Nanobody design against a DUF1805 domain-containing protein

The target is a DUF1805 domain-containing protein from the Terrabacteria group: MITVNPLEVEGMFFTAITVELPKTNLLMISNEIGYIMCGALDVDLLNDKLKDRDVIAARAVGVKTIDELLHAPLQKITDASKAFGWEVGMIGKDALIKIS

The starting nanobody, numbered sequentially rather than by an antibody scheme, is: QVQLQESGGGLVQAGGSLRLSCTTSGFTDSIRVVSWFRQAPGEEREFVGAIRIYADTTDYADSVKGRFTISRDNAKNTFYLQMNSLKTEDTAVYYCAAMLRLRRSLSDYEDYDYWGQGTQVTVSS

Computed backbone of the complex, before any changes:
């Protein structure tokens, strides 16, 4: 099942996406600027082979719900996301505010 | 809406320094980016630098990196452009501008919603 819902963080809107797959869930929260995602995101690919795209993205690991993703620390970030003040260990909610 | 007013322009010798101010008023909580642009006679407006309000990060044009610094004083709703090691090529009218909706690129003047009236900076040799 695919779920797409609006998510409001301190008056700013994001899109929360959940994809229920066999034995796994994919989780993403995004806006027009960038996104945070569960551990399935290949951040190293974005930084190395897709560097010219300047993708603003990060992942958090060990999350099973959108609420957990929102409150989890970022485990890896893209190089381009540093322009928005993202850091490894930053809480997902705080990162989303910075791209609002 | 939002009003912007620049101040601090003037005449300065090459190698000198100058600090510009941009005071914001009105619905300032809506501002996502404050930037500086400049325009020399016969030229189009050129991006100088910007500060992202929520990220608290800055970007600069290559021509001014290491010489110019943007900062802010939230208590005064004021943004500063510190210009060091000034060159005659820096002579221009300097504008501050406000963007209400964040974009990935900050250098397109058409994305800015409000503008100040500008302040003249003249760098003499």
């Amino acid at each position: 099942m695919i779920t797409v819902n609006p998510l409001e963080v301190e008056g700013m809107f994001f899109t929360a996406i959940t994809v229920e797959l066999p034995k796994t869930n994919l989780l993403m929260i995004s806006n027009e600027i960038g996104y945070i995602m569960c551990g399935a995101l290949d951040v190293d690919l974005l930084n190395d082979k897709l560097k010219d795209r300047d993708v603003i993205a990060a992942r958090a690991v060990g999350v099973k719900t959108i609420d957990e993703l929102l409150h989890a620390p970022l485990q890896k970030i893209t190089d381009a996301s540093k322009a928005f003040g993202w850091e490894v260990g930053m809480i997902g909610k705080d990162a989303l505010i910075k791209i609002s | 809406q939002v009003q912007l007013q620049e101040s601090g322009g003037g005449l300065v010798q090459a190698g000198g320094s100058l600090r510009l101010s941009c005071t914001t008023s009105g619905f300032t909580d809506s501002i996502r980016v404050v930037s500086w642009f400049r325009q020399a006679p016969g030229e189009e407006r050129e991006f100088v630098g910007a500060i992202r309000i929520y990220a608290d990060t800055t970007d600069y044009a290559d021509s001014v990196k290491g010489r110019f610094t943007i900062s802010r004083d939230n208590a005064k709703n004021t943004f500063y452009l510190q210009m060091n090691s000034l060159k005659t090529e820096d002579t221009a009218v300097y504008y501050c501008a406000a963007m209400l909706r964040l974009r990935r690129s900050l250098s397109d003047y058409e994305d800015y919603d409000y503008w100040g009236q500008g302040t003249q900076v003249t760098v003499s040799s």

All structures and outcomes here are computed predictions, and none has been checked by experiment.

The first candidate combines R52K, Y54H, T57I and L102F. In the starting binder, R52 and T57 of CDR2 hydrogen-bond to the backbone of target A83, Y54 lies against target M12 and S100, and L102 of CDR3 sits among target I33, F84, I99 and S100. The candidate is far inferior by the score. The model cannot place it reliably, so no new contacts can be read. Isoleucine lacks threonine's hydroxyl and phenylalanine may crowd the leucine site, but no single substitution can be blamed.

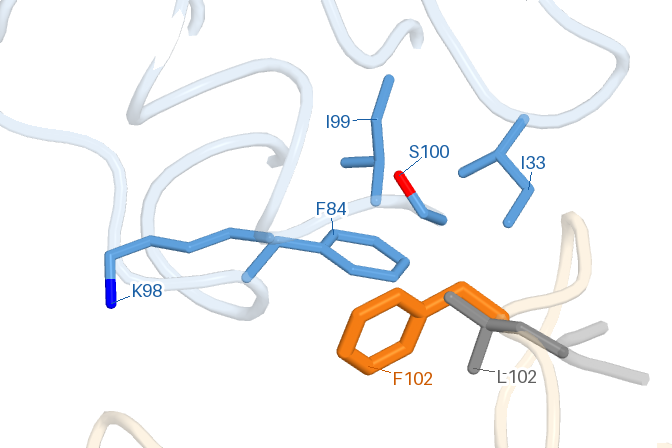
L102F is shown among target I33, F84 and I99, with the old side chain gray, the new one orange and target residues blue. Dashes in these pictures mark polar contacts in a single prediction; the text goes by what most predictions agree on, which may be fewer bonds.

Y54G removes the CDR2 ring that rests on target M12 and S100. This candidate heavily underperforms the starting design in silico, and no dependable binding geometry emerges. Glycine gives up the side-chain contact and makes a loop more flexible, and either effect could contribute.

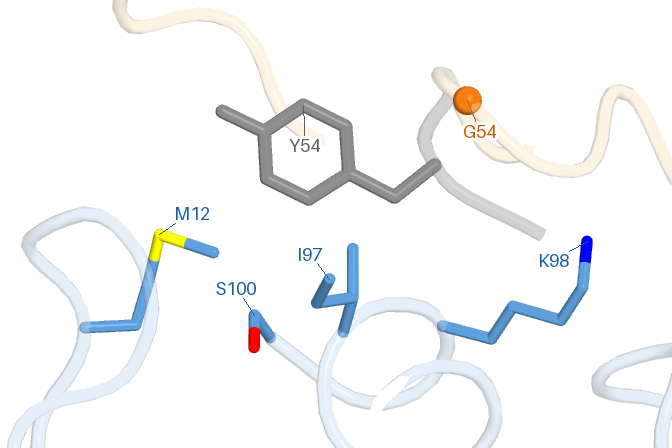
Y54G is laid onto the baseline pose near target M12 and S100.

R32K exchanges one positive residue for another in CDR1, where the arginine only grazes target S100. The substitution is predicted to be severely damaging, leaving the binder without a settled position on the target. So faint a contact does not explain so large an effect.

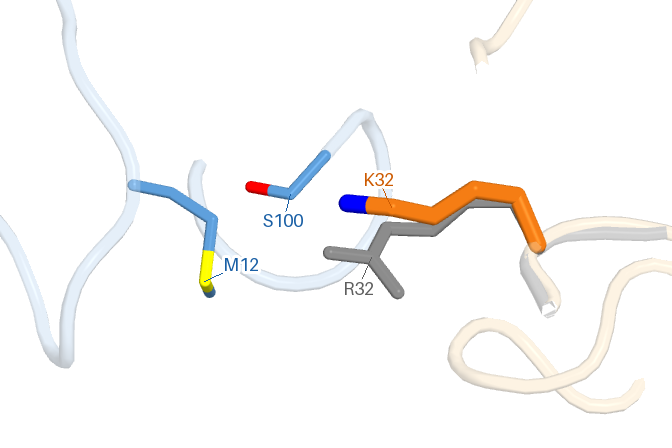
R32K is overlaid on the baseline pose beside target M12 and S100.

A55D puts a carboxylate where the binder's CDR2 has a methyl group against target F84. By the model, the candidate is much less likely to bind, and its placement is uncertain. A plausible reason is that this spot has little room and offers a charged group nothing in return for shedding its water.

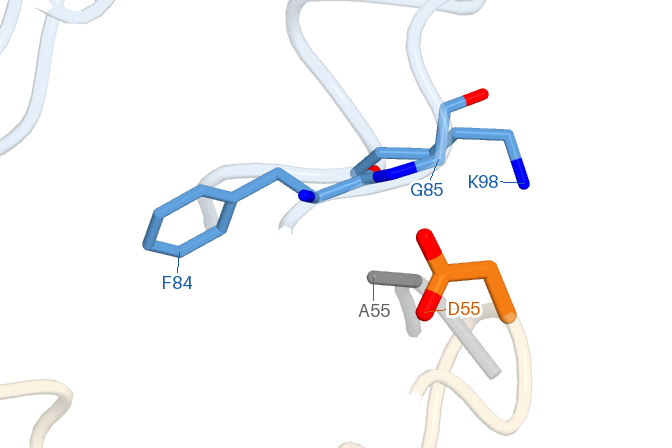
A55D is superimposed on the baseline pose with target F84, G85 and K98.

Y54R replaces the tyrosine lying on target M12 and S100 with a long, positively charged side chain. The modelled interface improves, and this candidate becomes the baseline. Binder R54 hydrogen-bonds to target S100 and to the backbone of target E10. The reach and multiple donors of arginine probably suit these polar groups better than a ring that only rests nearby.

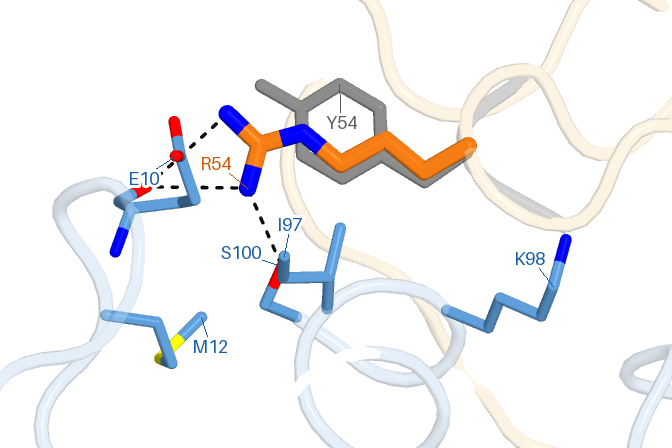
Y54R is shown with target E10, M12 and S100.

L102I moves the branch point of the CDR3 side chain that touches target I33, F84 and I99. The result is inferior by the score, so leucine stays. Binder I102 still meets target I33 and F84 but no longer I99, and binder R54 loses its bond to the target E10 backbone. Since the two residues are similarly hydrophobic, shape is the likely cause.

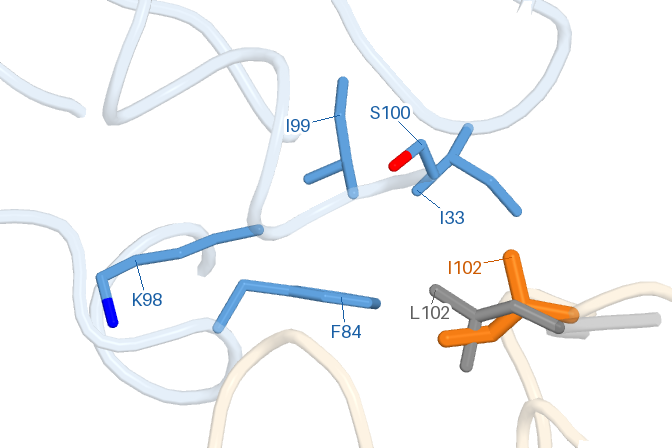
L102I is shown against target I33, F84 and I99.

The next candidate carries I31L, R32H, R54K and M99Q. In the baseline, binder R32 hydrogen-bonds to the backbone of target S100 and binder R54 bonds to target E10 and S100, while binder I31 in CDR1 and M99 in CDR3 have no consistent partner. The set underperforms by a wide margin in silico and yields no trustworthy complex. Replacing both hydrogen-bonding arginines may be responsible, although the other substitutions could also disturb the loops.

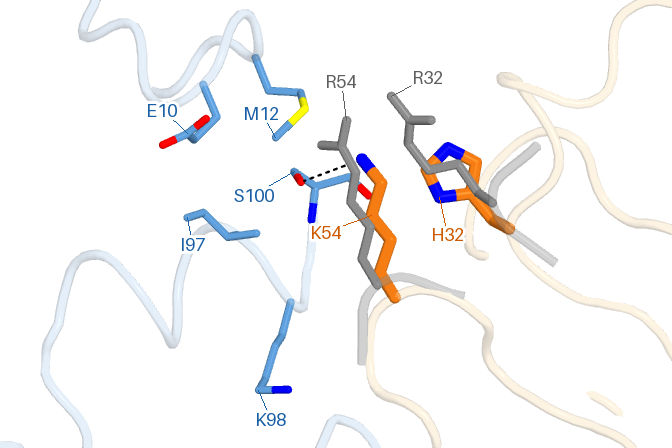
R54K and R32H are shown near target E10, M12 and S100.

S105Y enlarges a CDR3 serine that makes no lasting contact with the target. It is predicted to be advantageous and joins Y54R in the baseline. The tyrosine hydrogen-bonds to target D54. Next to it, binder R104 leaves target I33, forms a salt bridge with target D54 and lies along target I56 and F84. Tyrosine apparently spans a gap that serine cannot, and part of the benefit may come from its neighbour's new contacts.

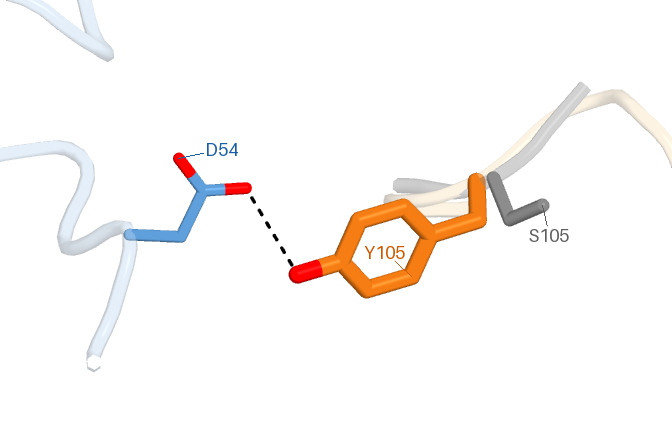
S105Y is shown beside target D54.

R54K, now on its own, shortens the binder side chain that hydrogen-bonds to target S100. The modelled interface deteriorates sharply. The lysine merely brushes target I97, K98 and S100, and the salt bridge from binder R104 to target D54 also disappears. In this background, positive charge alone seems unable to stand in for arginine's hydrogen-bonding geometry.

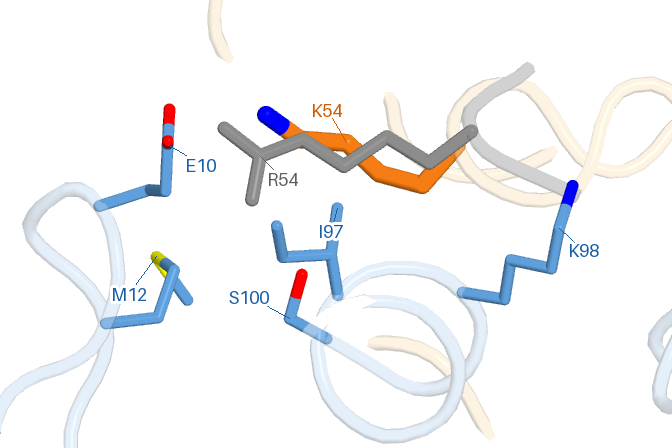
R54K is shown with target I97, K98 and S100.

R104W places a large aromatic group in CDR3, where arginine pairs with target D54 and leans on target I56 and F84. This candidate is greatly inferior by the score. Tryptophan contacts target D54, I56, A83 and F84, and binder A55 gains a backbone hydrogen bond to target K98. However, both the salt bridge and binder Y105's bond to target D54 are gone. The bulky ring may obtain its packing at the expense of its neighbour's position.

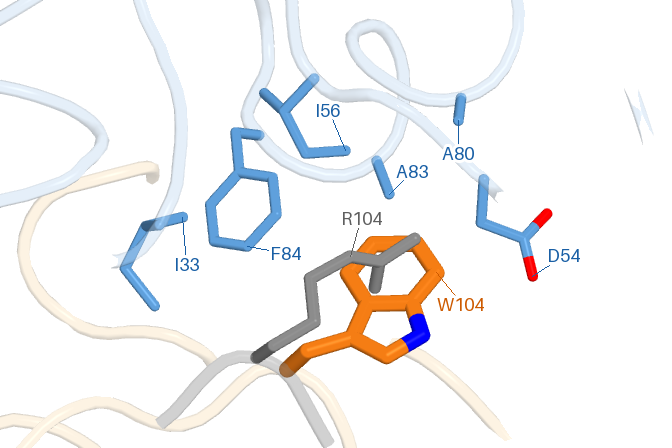
R104W is shown among target D54, I56, A83 and F84.

R104E reverses the charge of the same arginine, the partner of target D54. The model rates it far less likely to bind. Glutamate makes only glancing contact with target I33, D54 and F84, and binder Y105 again loses its hydrogen bond. Repulsion between the carboxylates is a likely cause, along with a poor match to the nonpolar surface nearby.

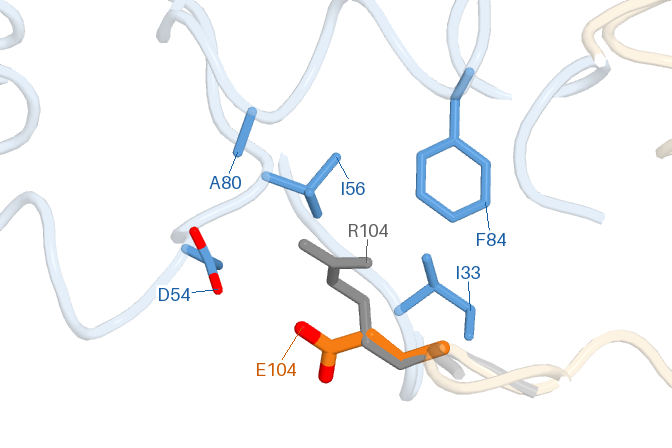
R104E is shown near target I33, D54 and F84.

Another candidate brings together R32K, R54K, R104I and Y109E. Beforehand, binder R32 skims target S100, binder R54 hydrogen-bonds to it, binder R104 engages target D54, I56 and F84, and Y109 in CDR3 has no regular contact. The combination outperforms the baseline in silico, and all four substitutions are carried forward. Binder I104 nestles against target I33 and I56, binder K32 against target S100, and binder K54 against target K98. Binder A55 adds packing and a backbone hydrogen bond to target K98, binder Y105 adds packing on target D54, and binder E109 remains without a steady partner.

R32K and R54K are each strongly damaging alone in earlier baselines, so their effects evidently depend on context. A compact hydrophobic residue at binder position 104 may let the loops settle differently, but nothing isolates its contribution.

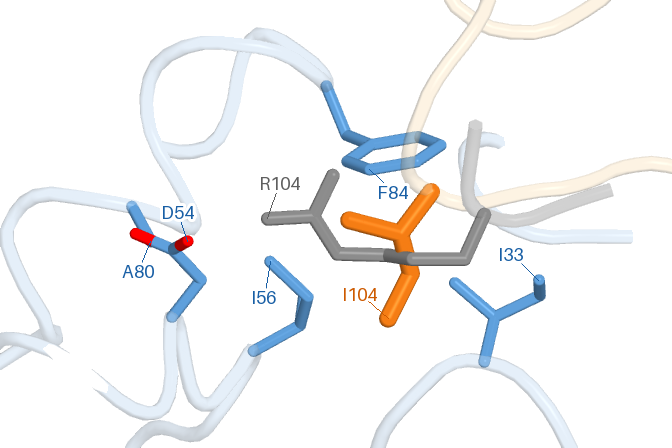
R104I is shown with target I33, D54, I56 and F84.

T57F changes the CDR2 threonine that hydrogen-bonds to the backbone of target A83 and touches target A83 and F84. It is predicted to be highly damaging. The ring covers target A83, F84 and G85, and binder L102 picks up target S100, but the hydrogen bond is lost. So is the packing of binder K32, R52 and K54 on target S100, A83 and K98, respectively. The larger residue probably shifts the binder as well as removing a useful hydroxyl.

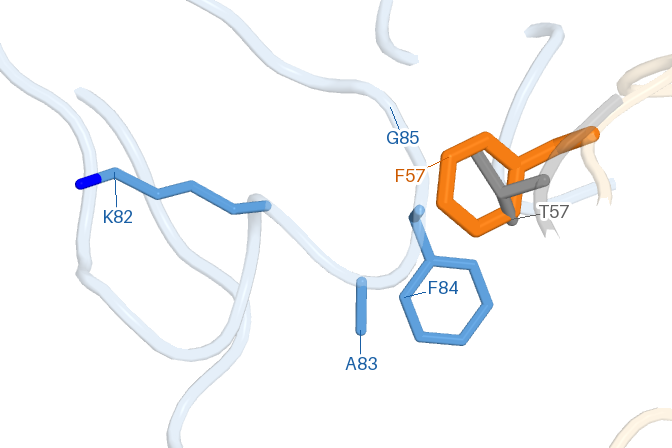
T57F is shown alongside target A83, F84 and G85.

V33A in CDR1 comes with I104L, D108N and E110G in CDR3. Of these binder residues, only I104 consistently touches the target, at I33 and I56. The score is essentially unchanged, and the baseline is kept. Leucine contacts target I56 and F84, binder K54 reaches target I97, and binder A55 loses its backbone bond to target K98. Either aliphatic residue appears acceptable at binder position 104, though gains and losses within the set could be cancelling.

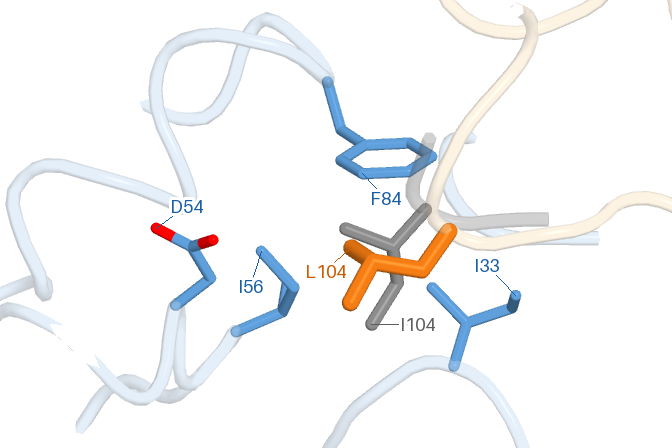
I104L is shown with target I33, I56 and F84.

R52Y, K54W, A55Y and Y105H are introduced together. The outgoing CDR2 residues contact target A83, F84 and K98 between them, and binder Y105 bonds to target D54. The modelled interface deteriorates badly, to the point that no arrangement is convincing. Three large rings may overfill the space around CDR2, but their effect cannot be separated from the change in CDR3.

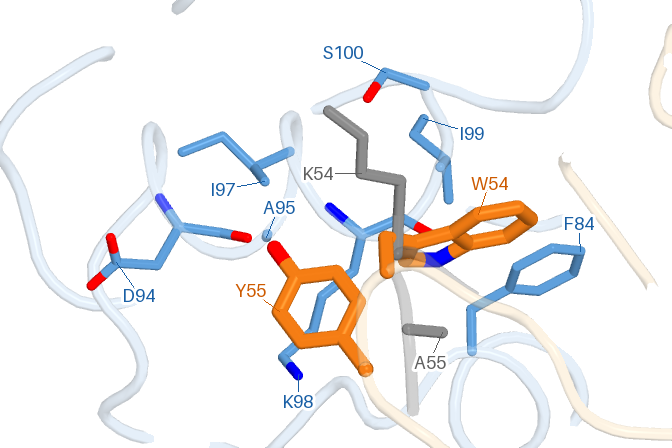
A55Y and K54W are laid onto the baseline pose near target F84, I97 and K98.

K54Y and I104R restore two starting residues, accompanied by Y105D and S107R. In the baseline, binder K54 rests on target K98, binder I104 on target I33 and I56, and binder Y105 on target D54, while binder S107 has no stable contact. This candidate is much less likely to bind, by the model, which finds no reliable orientation for it. An aspartate facing target D54 is a reasonable suspect, although it is not tested alone.

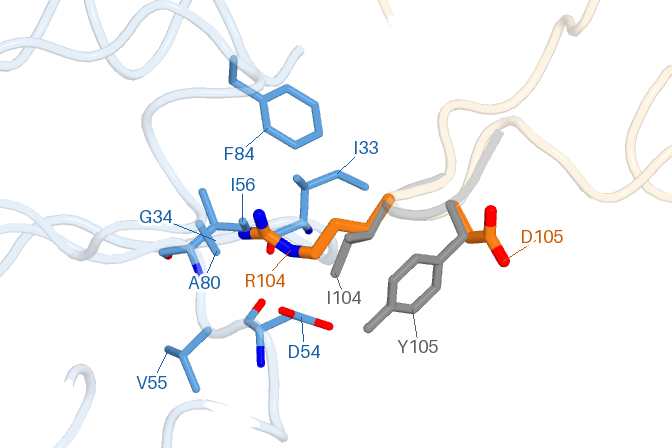
I104R and Y105D are overlaid on the baseline pose with target I33, D54 and I56.

A55T adds a hydroxyl and a methyl to the CDR2 alanine, which fits against target F84 and K98 and makes a backbone hydrogen bond to the latter. The candidate drastically underperforms in silico and has no well-defined complex. Threonine is uncharged, so this result and A55D together suggest that space is the main constraint here.

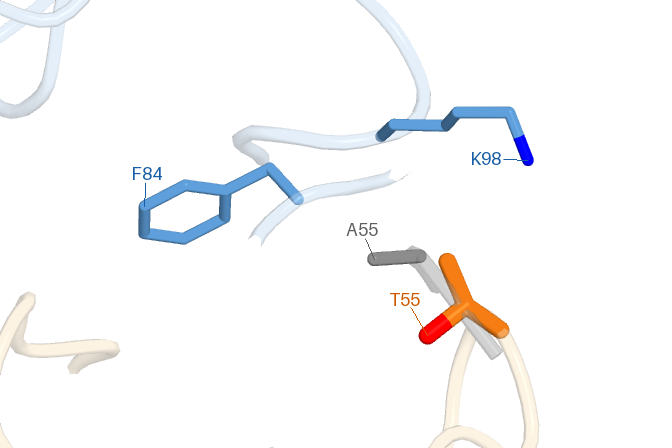
A55T is shown next to target F84 and K98.

A further candidate combines A55S, R103D, I104L and Y105R. Binder A55 sits against target F84 and K98, and binder R103 lightly touches target I33 and F84. Binder I104 meets target I33 and I56, and binder Y105 bonds to target D54. The set is predicted to be very damaging, and its contacts cannot be assigned with confidence. Because I104L is tolerated in another combination, the other three substitutions are the likelier causes.

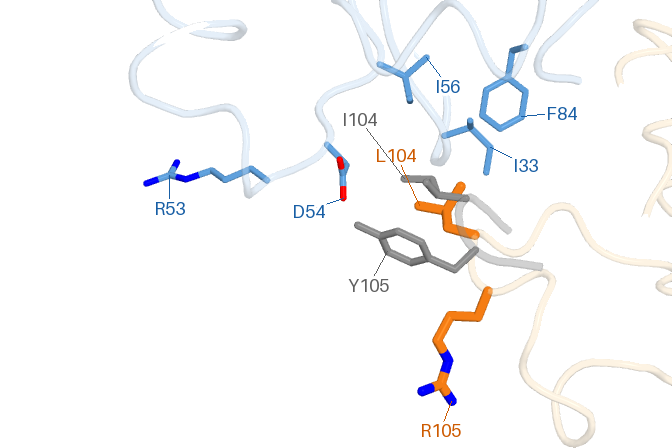
I104L and Y105R are superimposed on the baseline pose near target I33, R53, D54 and I56.

K32T shortens and neutralizes the CDR1 lysine that lies against target S100. The candidate performs about level with the baseline in silico and is not adopted. Threonine makes no persistent contact, and packing is also lost between binder K54 and target K98 and between binder T57 and target F84. The lysine's contact seems dispensable in this background.

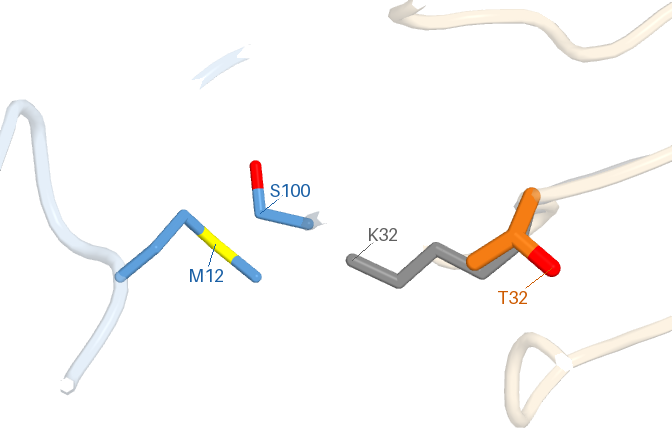
K32T is shown near target M12 and S100.

The best design overall differs from the start by R32K, Y54K, R104I, S105Y and Y109E. It is far superior to the start by the score, and its interface is predicted with confidence. Its sequence is: QVQLQESGGGLVQAGGSLRLSCTTSGFTDSIKVVSWFRQAPGEEREFVGAIRIKADTTDYADSVKGRFTISRDNAKNTFYLQMNSLKTEDTAVYYCAAMLRLRIYLSDEEDYDYWGQGTQVTVSS

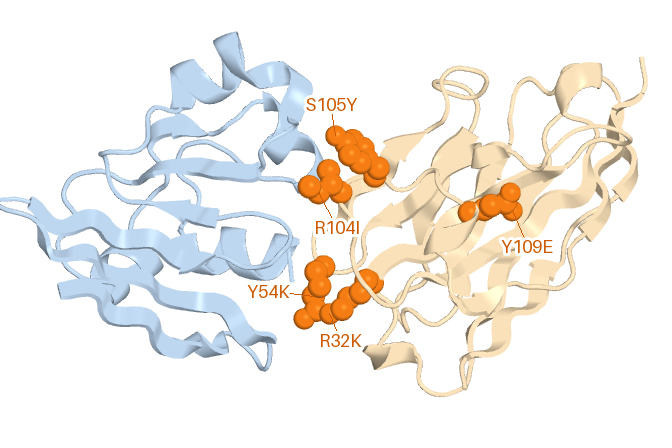
The whole final complex is shown with the target pale blue, the binder pale orange and the side chains that differ from the start as orange spheres.

The predictions favor a binder that covers the target's hydrophobic patch of I33, I56, F84 and I99 with medium-sized aliphatic side chains from CDR3. Leucine is preferred to isoleucine at binder position 102. At binder position 104, isoleucine and leucine both serve within the combinations tried, and arginine offers an alternative by pairing with target D54, whereas tryptophan and glutamate are strongly disfavored. Beside the patch, the model favors binder Y105 hydrogen-bonding to target D54. Binder R101 forms a salt bridge with target E32 in both the starting and final designs, but is never varied.

In CDR2, the predictions favor keeping binder R52 and T57 as hydrogen-bond partners for the target A83 backbone, although only T57 is changed in isolation, and a small alanine at binder position 55 against target F84 and K98. Added bulk at binder positions 55 and 57 is best avoided, as is glycine at 54. That position does best with a long basic residue: arginine as a single substitution, or lysine in the company of binder K32, I104 and E109. Those four residues are best carried together, since their predicted benefit is seen only as a group.